Designing a nanobody against sigma-70, mutant by mutant

A glutamate projects from a helix of the target, RNA polymerase subunit sigma-70 from Eubacteriales, into mixed company. In the starting nanobody, a tyrosine hydrogen-bonds to it, a leucine rests against it, and an aspartate brings a like charge close by.

Target sequence: MTREQLENYHDIIVRLKDLKTTIVTDSVKGSLDEYPYINHSVTLHGVRRDEKARQEVKLLEQEKDAIDGFIDGIEDVRVRNILDWKYRKGFGWNEIAAHSGRSISAEKEYSRRFFKRNLQK

Starting nanobody: QVQLQESGGGLVQAGGSLRLSCAASGYTSGLLYMGWYRQAPGKEREFVAAITLSGPTEYADSVKGRFTISRDNAKNTVYLQMNSLKPEDTAVYYCAALHDYRGRYSDYWGQGTQVTVSS

Folding the sequences together gives this model.
């Protein structure tokens, strides 16, 4: 798991919310306007939009779970907390330092050593 | 601004095997997943298999146990190993990818490669 893969976490969360909203909207059949719309959206590149969105949700949830499993599986509690705050909670380094009680440079360096040693490339 | 190029399609006897490749080029940073859809004549394009950036895979029920998707990150290429092929697998196979740039998502599709399985 690279730093670049961890940086995708927030965008994945946002995309999942958007996809799930689209799926719920398409599944509600309480409006006559939705019947013609559903028929017209069936064939983008020959694939149903709702089917593609459901498949994408499955894929992105698995990617999210892979990131969660990686962070939750880190033995070093200090690294685990830094990565959770940085990539899952979206904290800036000043917030991370405040939570940990250590300096920004200390927490940056500690996480950098972990990536260099355990996630190189 | 991502290009997808499929290869490896062809004619094969039932029970045989083929390996499809899809190479991505252009701005390949941000490909969250890559995979395969297929379309038989007169039918909708259907999901076959996909692999995410971190490695998780998903398969359509109809191909589980027979098809294996993999990727080579250094080459930005995904492979579909298709074993125990059946006439029902006959279709045009399209590579698909989801690209993310700073939360701006784009779908990319290849031109397709024909797979024909004769009985």
């Amino acid at each position: 798991m690279t730093r670049e893969q961890l940086e995708n976490y927030h965008d994945i969360i946002v995309r999942l919310k958007d996809l799930k909203t689209t799926i719920v909207t398409d599944s509600v059949k309480g409006s006559l306007d939705e019947y013609p719309y559903i028929n017209h959206s069936v064939t983008l590149h020959g694939v149903r939009r709702d089917e593609k969105a459901r498949q994408e949700v499955k894929l992105l949830e698995q990617e999210k779970d892979a990131i969660d499993g990686f962070i939750d599986g880190i033995e070093d509690v200090r690294v685990r907390n830094i990565l959770d705050w940085k990539y899952r909670k979206g904290f800036g380094w000043n917030e991370i330092a405040a939570h940990s009680g250590r300096s920004i440079s200390a927490e940056k360096e500690y996480s950098r050593r972990f990536f260099k040693r355990n996630l190189q490339k | 601004q991502v290009q997808l190029q499929e290869s490896g399609g062809g004619l094969v006897q039932a029970g045989g095997s083929l390996r499809l490749s899809c190479a991505a080029s252009g701005y390949t940073s941000g490909l969250l997943y890559m995979g395969w859809y297929r379309q038989a004549p007169g039918k909708e394009r259907e999901f076959v298999a996909a692999i995410t950036l971190s490695g998780p895979t998903e398969y359509a029920d109809s191909v589980k146990g027979r098809f294996t998707i993999s990727r080579d990150n250094a080459k930005n290429t995904v492979y579909l190993q298709m074993n125990s092929l059946k006439p029902e697998d006959t279709a045009v196979y399209y590579c698909a990818a989801l690209h993310d740039y700073r939360g701006r998502y784009s779908d990319y599709w290849g031109q397709g490669t024909q797979v024909t399985v004769s009985s």

All structures and outcomes here are computed rather than measured, by predicting each complex and assessing its interface. Residues are numbered sequentially along each chain, without an antibody numbering scheme. Every mutation is in the nanobody, and each mutant is made from and compared with the reference, the best design so far.

1. What happens when L98V and D107E are made together in CDR3? The mutant scores far below the reference. In the starting design, L98 lies against target E56, while D107 sits near that glutamate and forms a salt bridge with target K52. The mutant cannot be placed reliably on the target, so there are no new contacts to interpret, and neither mutation can be blamed alone.

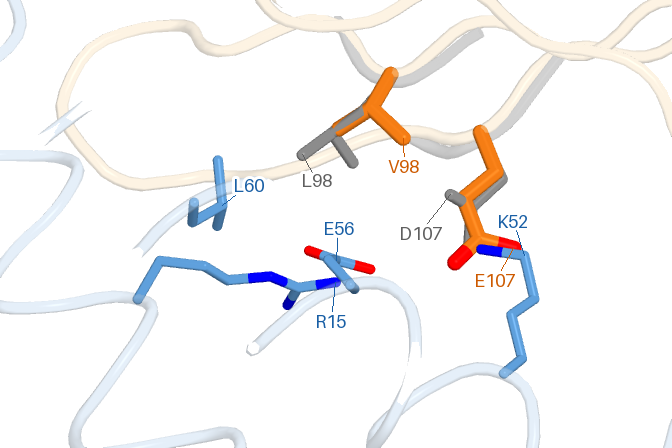
L98V and D107E are overlaid on the earlier design's pose, with old side chains gray, new ones orange, and target R15, K52, E56 and L60 blue. Only one of the repeated predictions is pictured each time, with dashes for its possible hydrogen bonds; the text counts only contacts that most of the models share.

2. How does CDR2 respond to L53A with E58L? Predicted affinity rises, and this mutant becomes the reference. Position 53 trades packing against target Q5 for a backbone hydrogen bond to it, while binder S54 loses its own bond to Q5. Position 58 gives up a hydrogen bond to target Q62 but now touches target K58 as well as L59. Leucine plausibly suits the hydrocarbon parts of those side chains, though either mutation could account for the gain.

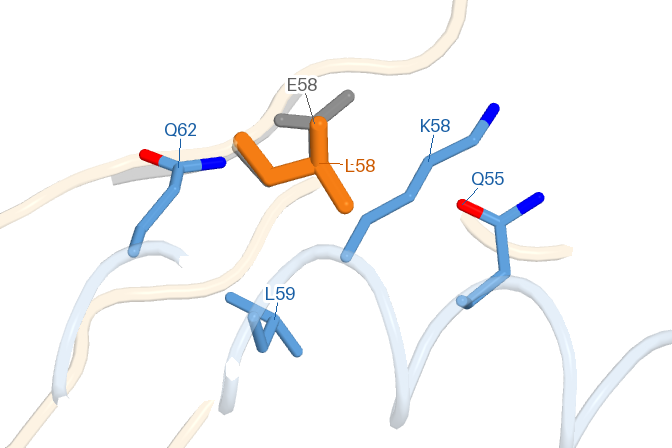
E58L is shown with target Q55, K58, L59 and Q62.

3. What does a negative charge do in CDR3, through L98E? The modelled interaction gets weaker. Leucine rested on target E56; glutamate makes a salt bridge with target R15 but also puts its charge near E56. Binder L32 loses contact with target N8 as well. Repulsion and lost nonpolar contact may outweigh the new ion pair.

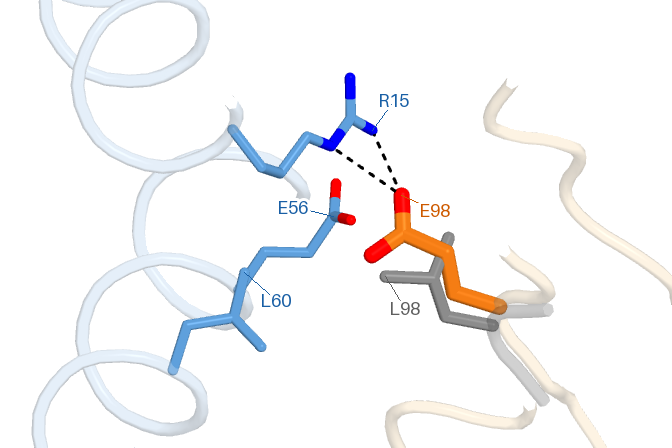
L98E appears beside target R15, E56 and L60.

4. What about a positive charge in CDR1, through Y33K? The calculation strongly disfavors it. Tyrosine hydrogen-bonds to target E56 and lies against both E56 and L59. Lysine might seem a natural partner for glutamate, but the prediction finds no dependable arrangement for this complex. Charge alone apparently cannot replace a broad ring tipped with a hydroxyl.

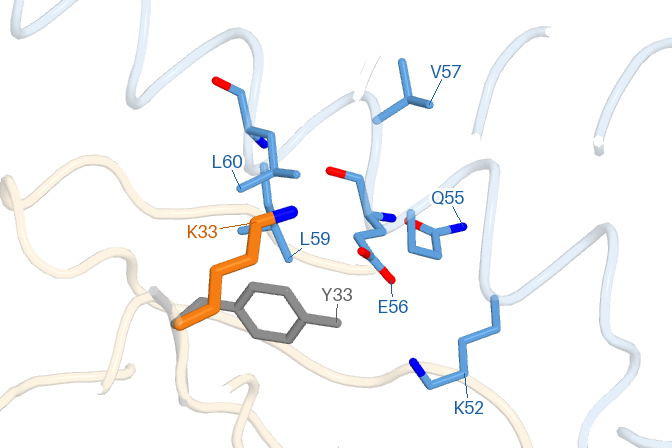
Y33K is overlaid on the earlier design's pose, near target Q55, E56, L59 and L60.

5. Does P56Q, in CDR2, make a difference? It gives a better predicted binder and is carried forward. Glutamine touches target Q62 and A66, just as proline did. Elsewhere, binder G30 loses a backbone hydrogen bond to target E4, and binder L32 loses contact with target L60. The contacts do not explain the gain.

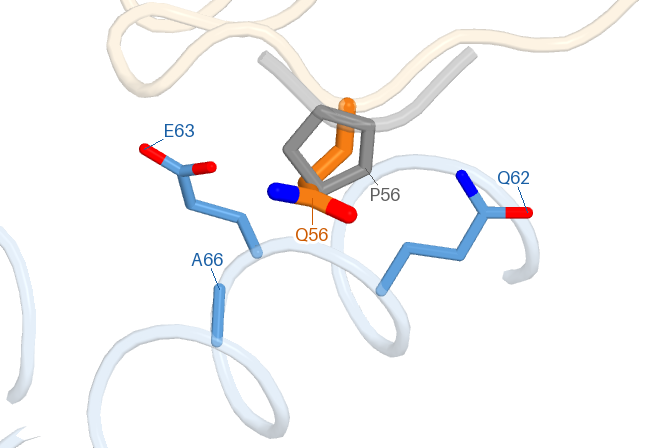
P56Q is shown with target Q62, E63 and A66.

6. How do A53F in CDR2 and Y105R in CDR3 fare together? Predicted affinity falls sharply. F53 keeps the backbone bond to target Q5 and adds packing on E4 and Q5. Y105 lay against target D11 and R15 and hydrogen-bonded to the D11 backbone. Arginine gives up D11 and forms a salt bridge with target D18, while sitting against the like-charged R15. Binder E44, S54 and W109 also lose contacts. Replacing the tyrosine is a plausible cost, but the two mutations are not tested separately.

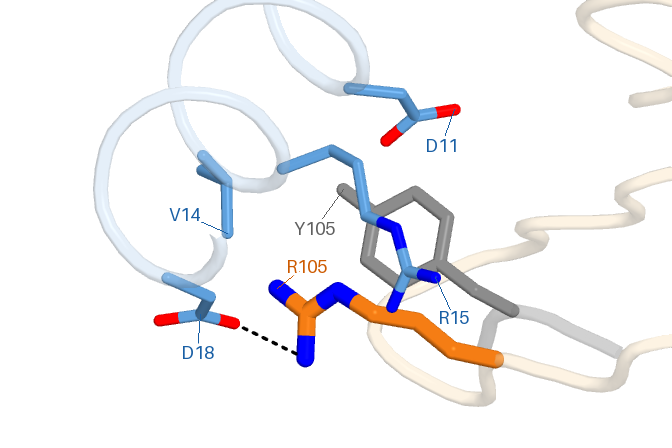
Y105R appears among target D11, V14, R15 and D18.

7. What follows from S29N in CDR1? The mutant scores about level with the reference, which stays in place. Serine only grazes target E4, whereas asparagine settles against it. That extra contact seems to count for little.

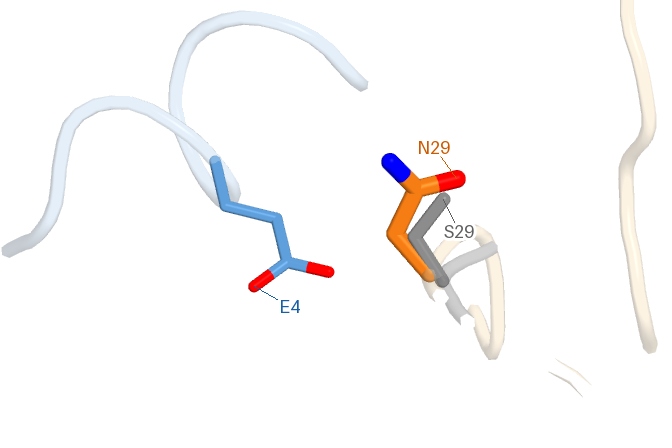
S29N is shown beside target E4.

8. And if a CDR3 side chain is shortened by D100A? The modelled interaction gets stronger, making this the new reference. Aspartate touched target D11, placing negative charges side by side. Alanine keeps the contact without the charge. Relief of repulsion is the likely benefit, and it comes even though binder W109 loses contact with target K52.

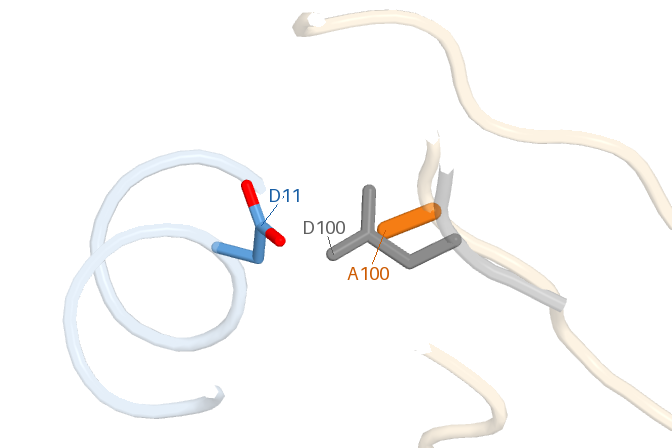
D100A is shown next to target D11.

9. What does an aromatic ring do in CDR1, through L32F? The result is a poorer predicted binder. Leucine touches target N8, and phenylalanine extends to target D11, I12 and L60 too. Binder S29, G30 and W109 also gain contacts. However, binder Y37 loses a hydrogen bond to target Q55, and binder S54 and A100 part from target M1 and D11, respectively. The ring may shift how the nanobody sits, at a cost its added contacts do not repay.

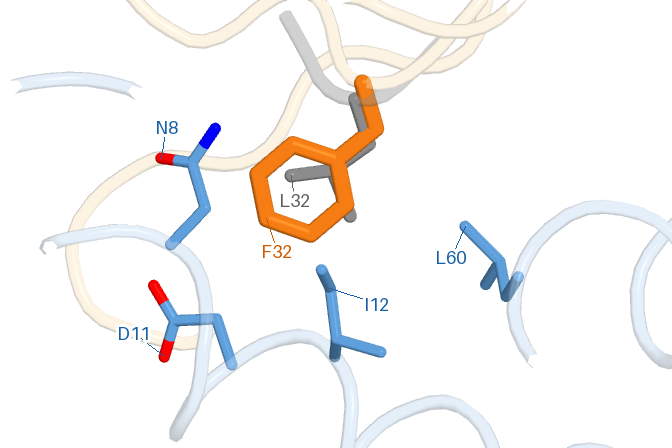
L32F appears with target N8, D11, I12 and L60.

10. How is L98H received in CDR3? It scores below the reference, in which L98 now rests on target R15. Histidine hydrogen-bonds to target R15 and E56, while binder W109 loses its hydrogen bond to target H45. Polar groups must shed water to pair up, so the new bonds may be worth less than leucine's nonpolar contact.

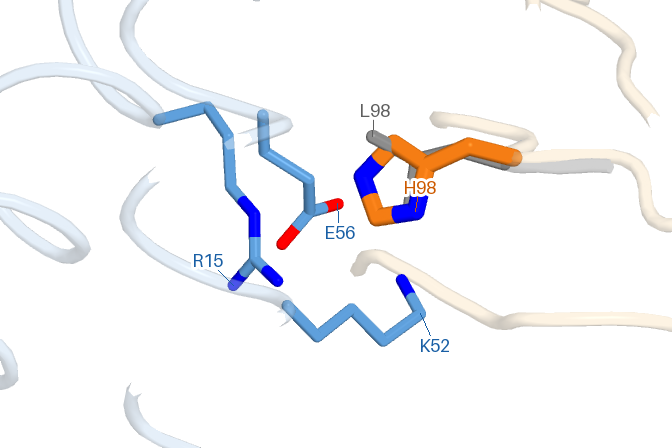
L98H is shown with target R15, K52 and E56.

11. Where does S29H, in CDR1, leave the design? Predicted affinity is essentially unchanged, and serine stays. Its glancing contact with target E4 gives way to a histidine with no consistent partner. The bond from binder W109 to target H45 disappears here too, which suggests that its loss alone does not explain the L98H result.

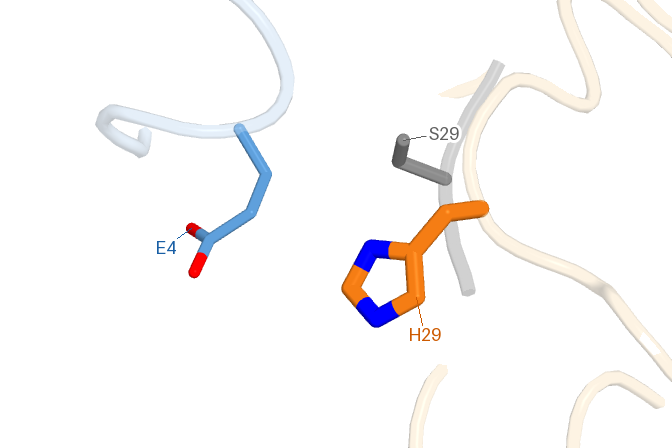
S29H appears near target E4.

12. What comes of exchanging polar side chains in CDR2 with T52N? The mutant is disfavored by the calculation. Threonine lies against target L59 and E63 and hydrogen-bonds to E63. Asparagine still touches E63, but bonds to the L59 backbone instead and no longer packs against that leucine. Other contacts shift both ways, with binder S54 regaining its bond to target Q5 and binder Y37 losing its bond to target Q55. Threonine's methyl and hydroxyl seem better matched to a neighboring leucine and glutamate.

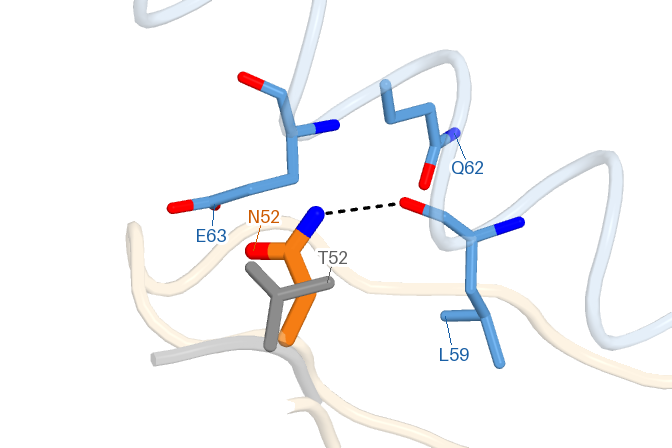
T52N is shown with target L59, Q62 and E63.

13. What if Y33N in CDR1 accompanies T57V in CDR2? The modelled interaction gets much weaker. N33 still touches target L59 but loses both the hydrogen bond and the packing with target E56. Position 57 bonds to target Q62 through its backbone, and valine preserves that. Losing the tyrosine is the likelier cause, in line with Y33K, although contacts also shift elsewhere and T57V is not tested alone.

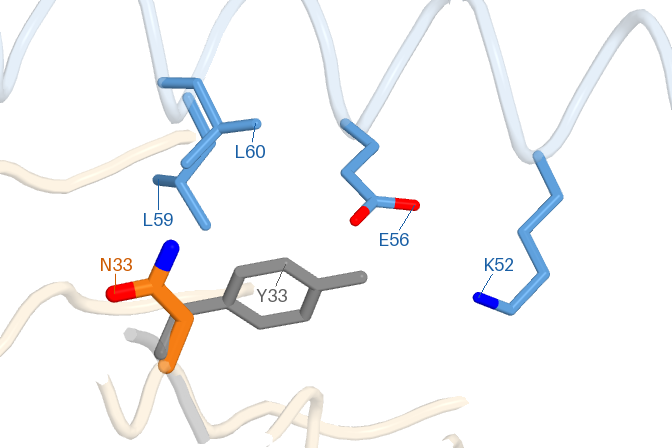
Y33N appears with target K52, E56, L59 and L60.

14. How does CDR2 take to S54P? This mutant is a much poorer predicted binder. Serine touches target M1 and hydrogen-bonds to target E63 through both backbone and side chain. Proline rests against target Q5 and E63, but has neither a hydroxyl nor a backbone NH to donate. The missing bonds probably drive the drop, and binder Y37 and A50 lose contacts too.

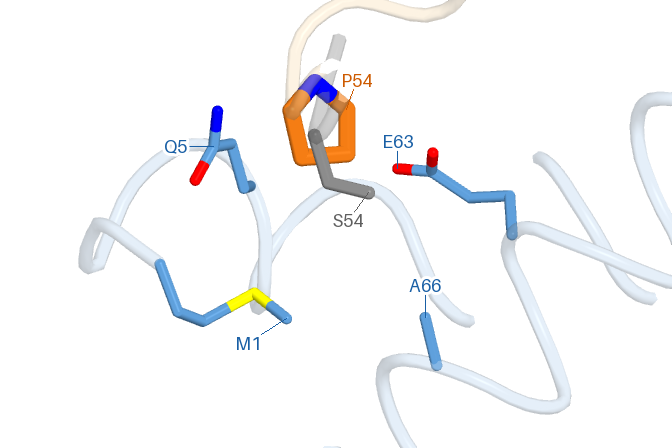
S54P is shown with target M1, Q5, E63 and A66.

15. What is the effect of L58K in CDR2 with L98D in CDR3? Predicted affinity falls. The new lysine still touches target Q55 and K58 and adds a hydrogen bond to Q55, but leaves target L59. D98 pairs with target R15 while approaching the like charge of target E56. That echoes L98E, though the cost cannot be assigned to either mutation alone.

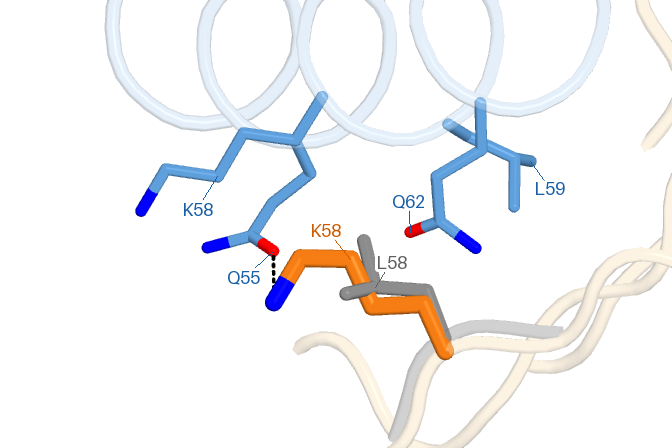
L58K appears beside target Q55, K58, L59 and Q62.

16. Does S106N, in CDR3, change the picture? The calculation has no real preference, so the reference stands. Neither serine nor asparagine keeps a lasting contact with the target, which fits the neutral result.

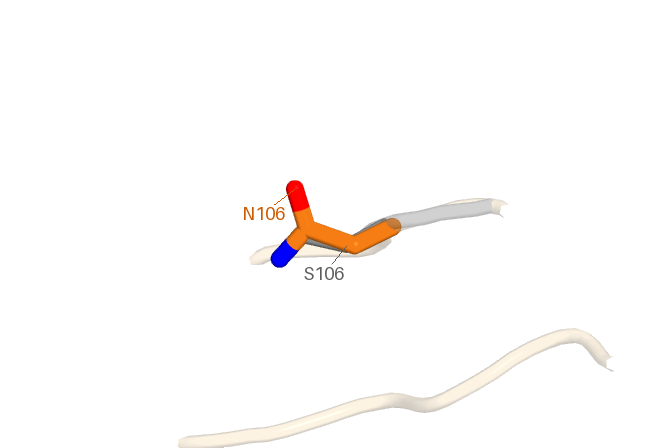
S106N is shown with no target residue close enough to draw.

17. What happens when a CDR3 side chain grows through A100H? The mutant scores about the same as the reference, and alanine is kept. Histidine retains the contact with target D11 and adds a hydrogen bond to it. Since such different residues do equally well, what seems to matter here is being rid of aspartate's negative charge.

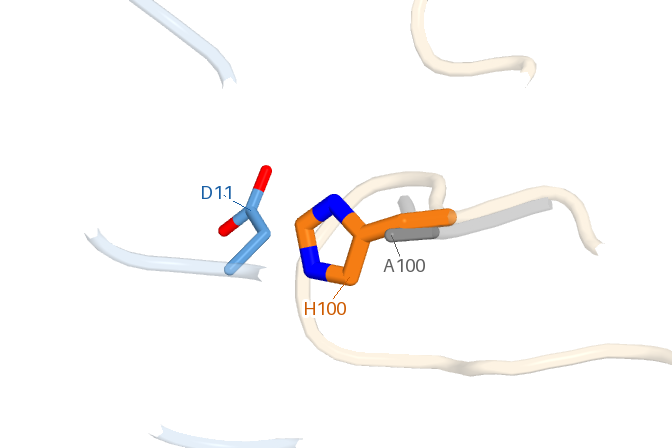
A100H is shown beside target D11.

The best design overall is mutant 8, which carries L53A, P56Q, E58L and D100A. It scores far above the starting nanobody, and its interface is predicted with confidence.

Final nanobody: QVQLQESGGGLVQAGGSLRLSCAASGYTSGLLYMGWYRQAPGKEREFVAAITASGQTLYADSVKGRFTISRDNAKNTVYLQMNSLKPEDTAVYYCAALHAYRGRYSDYWGQGTQVTVSS

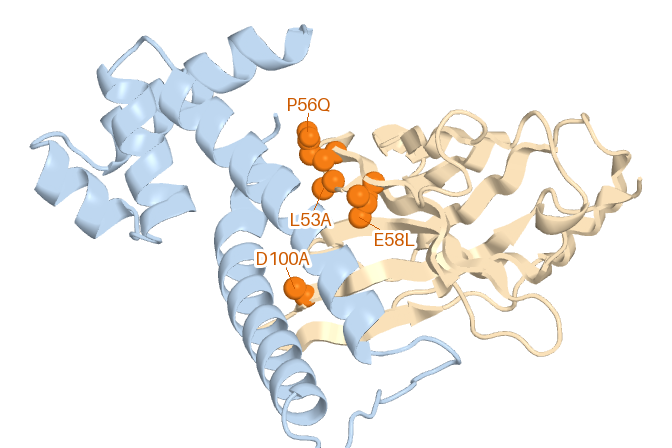
The whole final complex is shown with the target pale blue, the binder pale orange, and side chains that differ from the start as orange spheres.

So what does this target want from a binder? The predictions favor side chains that combine packing with hydrogen bonds to its helical glutamates: binder Y33 at target E56, and the small hydroxyl-bearing T52 and S54 at target E63. They prefer leucine at binder position 98, near target R15 and E56, an uncharged residue at 100, opposite target D11, and glutamine over proline at 56. Binder A53 and L58 are favored as a pair, and Y105 looks worth keeping, though it is only changed alongside another mutation. Framework residues Y37, E44, R45, F47 and W109 cover the target's H45 to R48 loop and Q55, but their contribution is untested.

Binder positions 29 and 106 tolerate the mutations tried. The calculations disfavor replacing Y33, or introducing phenylalanine at 32, asparagine at 52, proline at 54, or an acid or histidine at 98, even when the change offers a new hydrogen bond or salt bridge.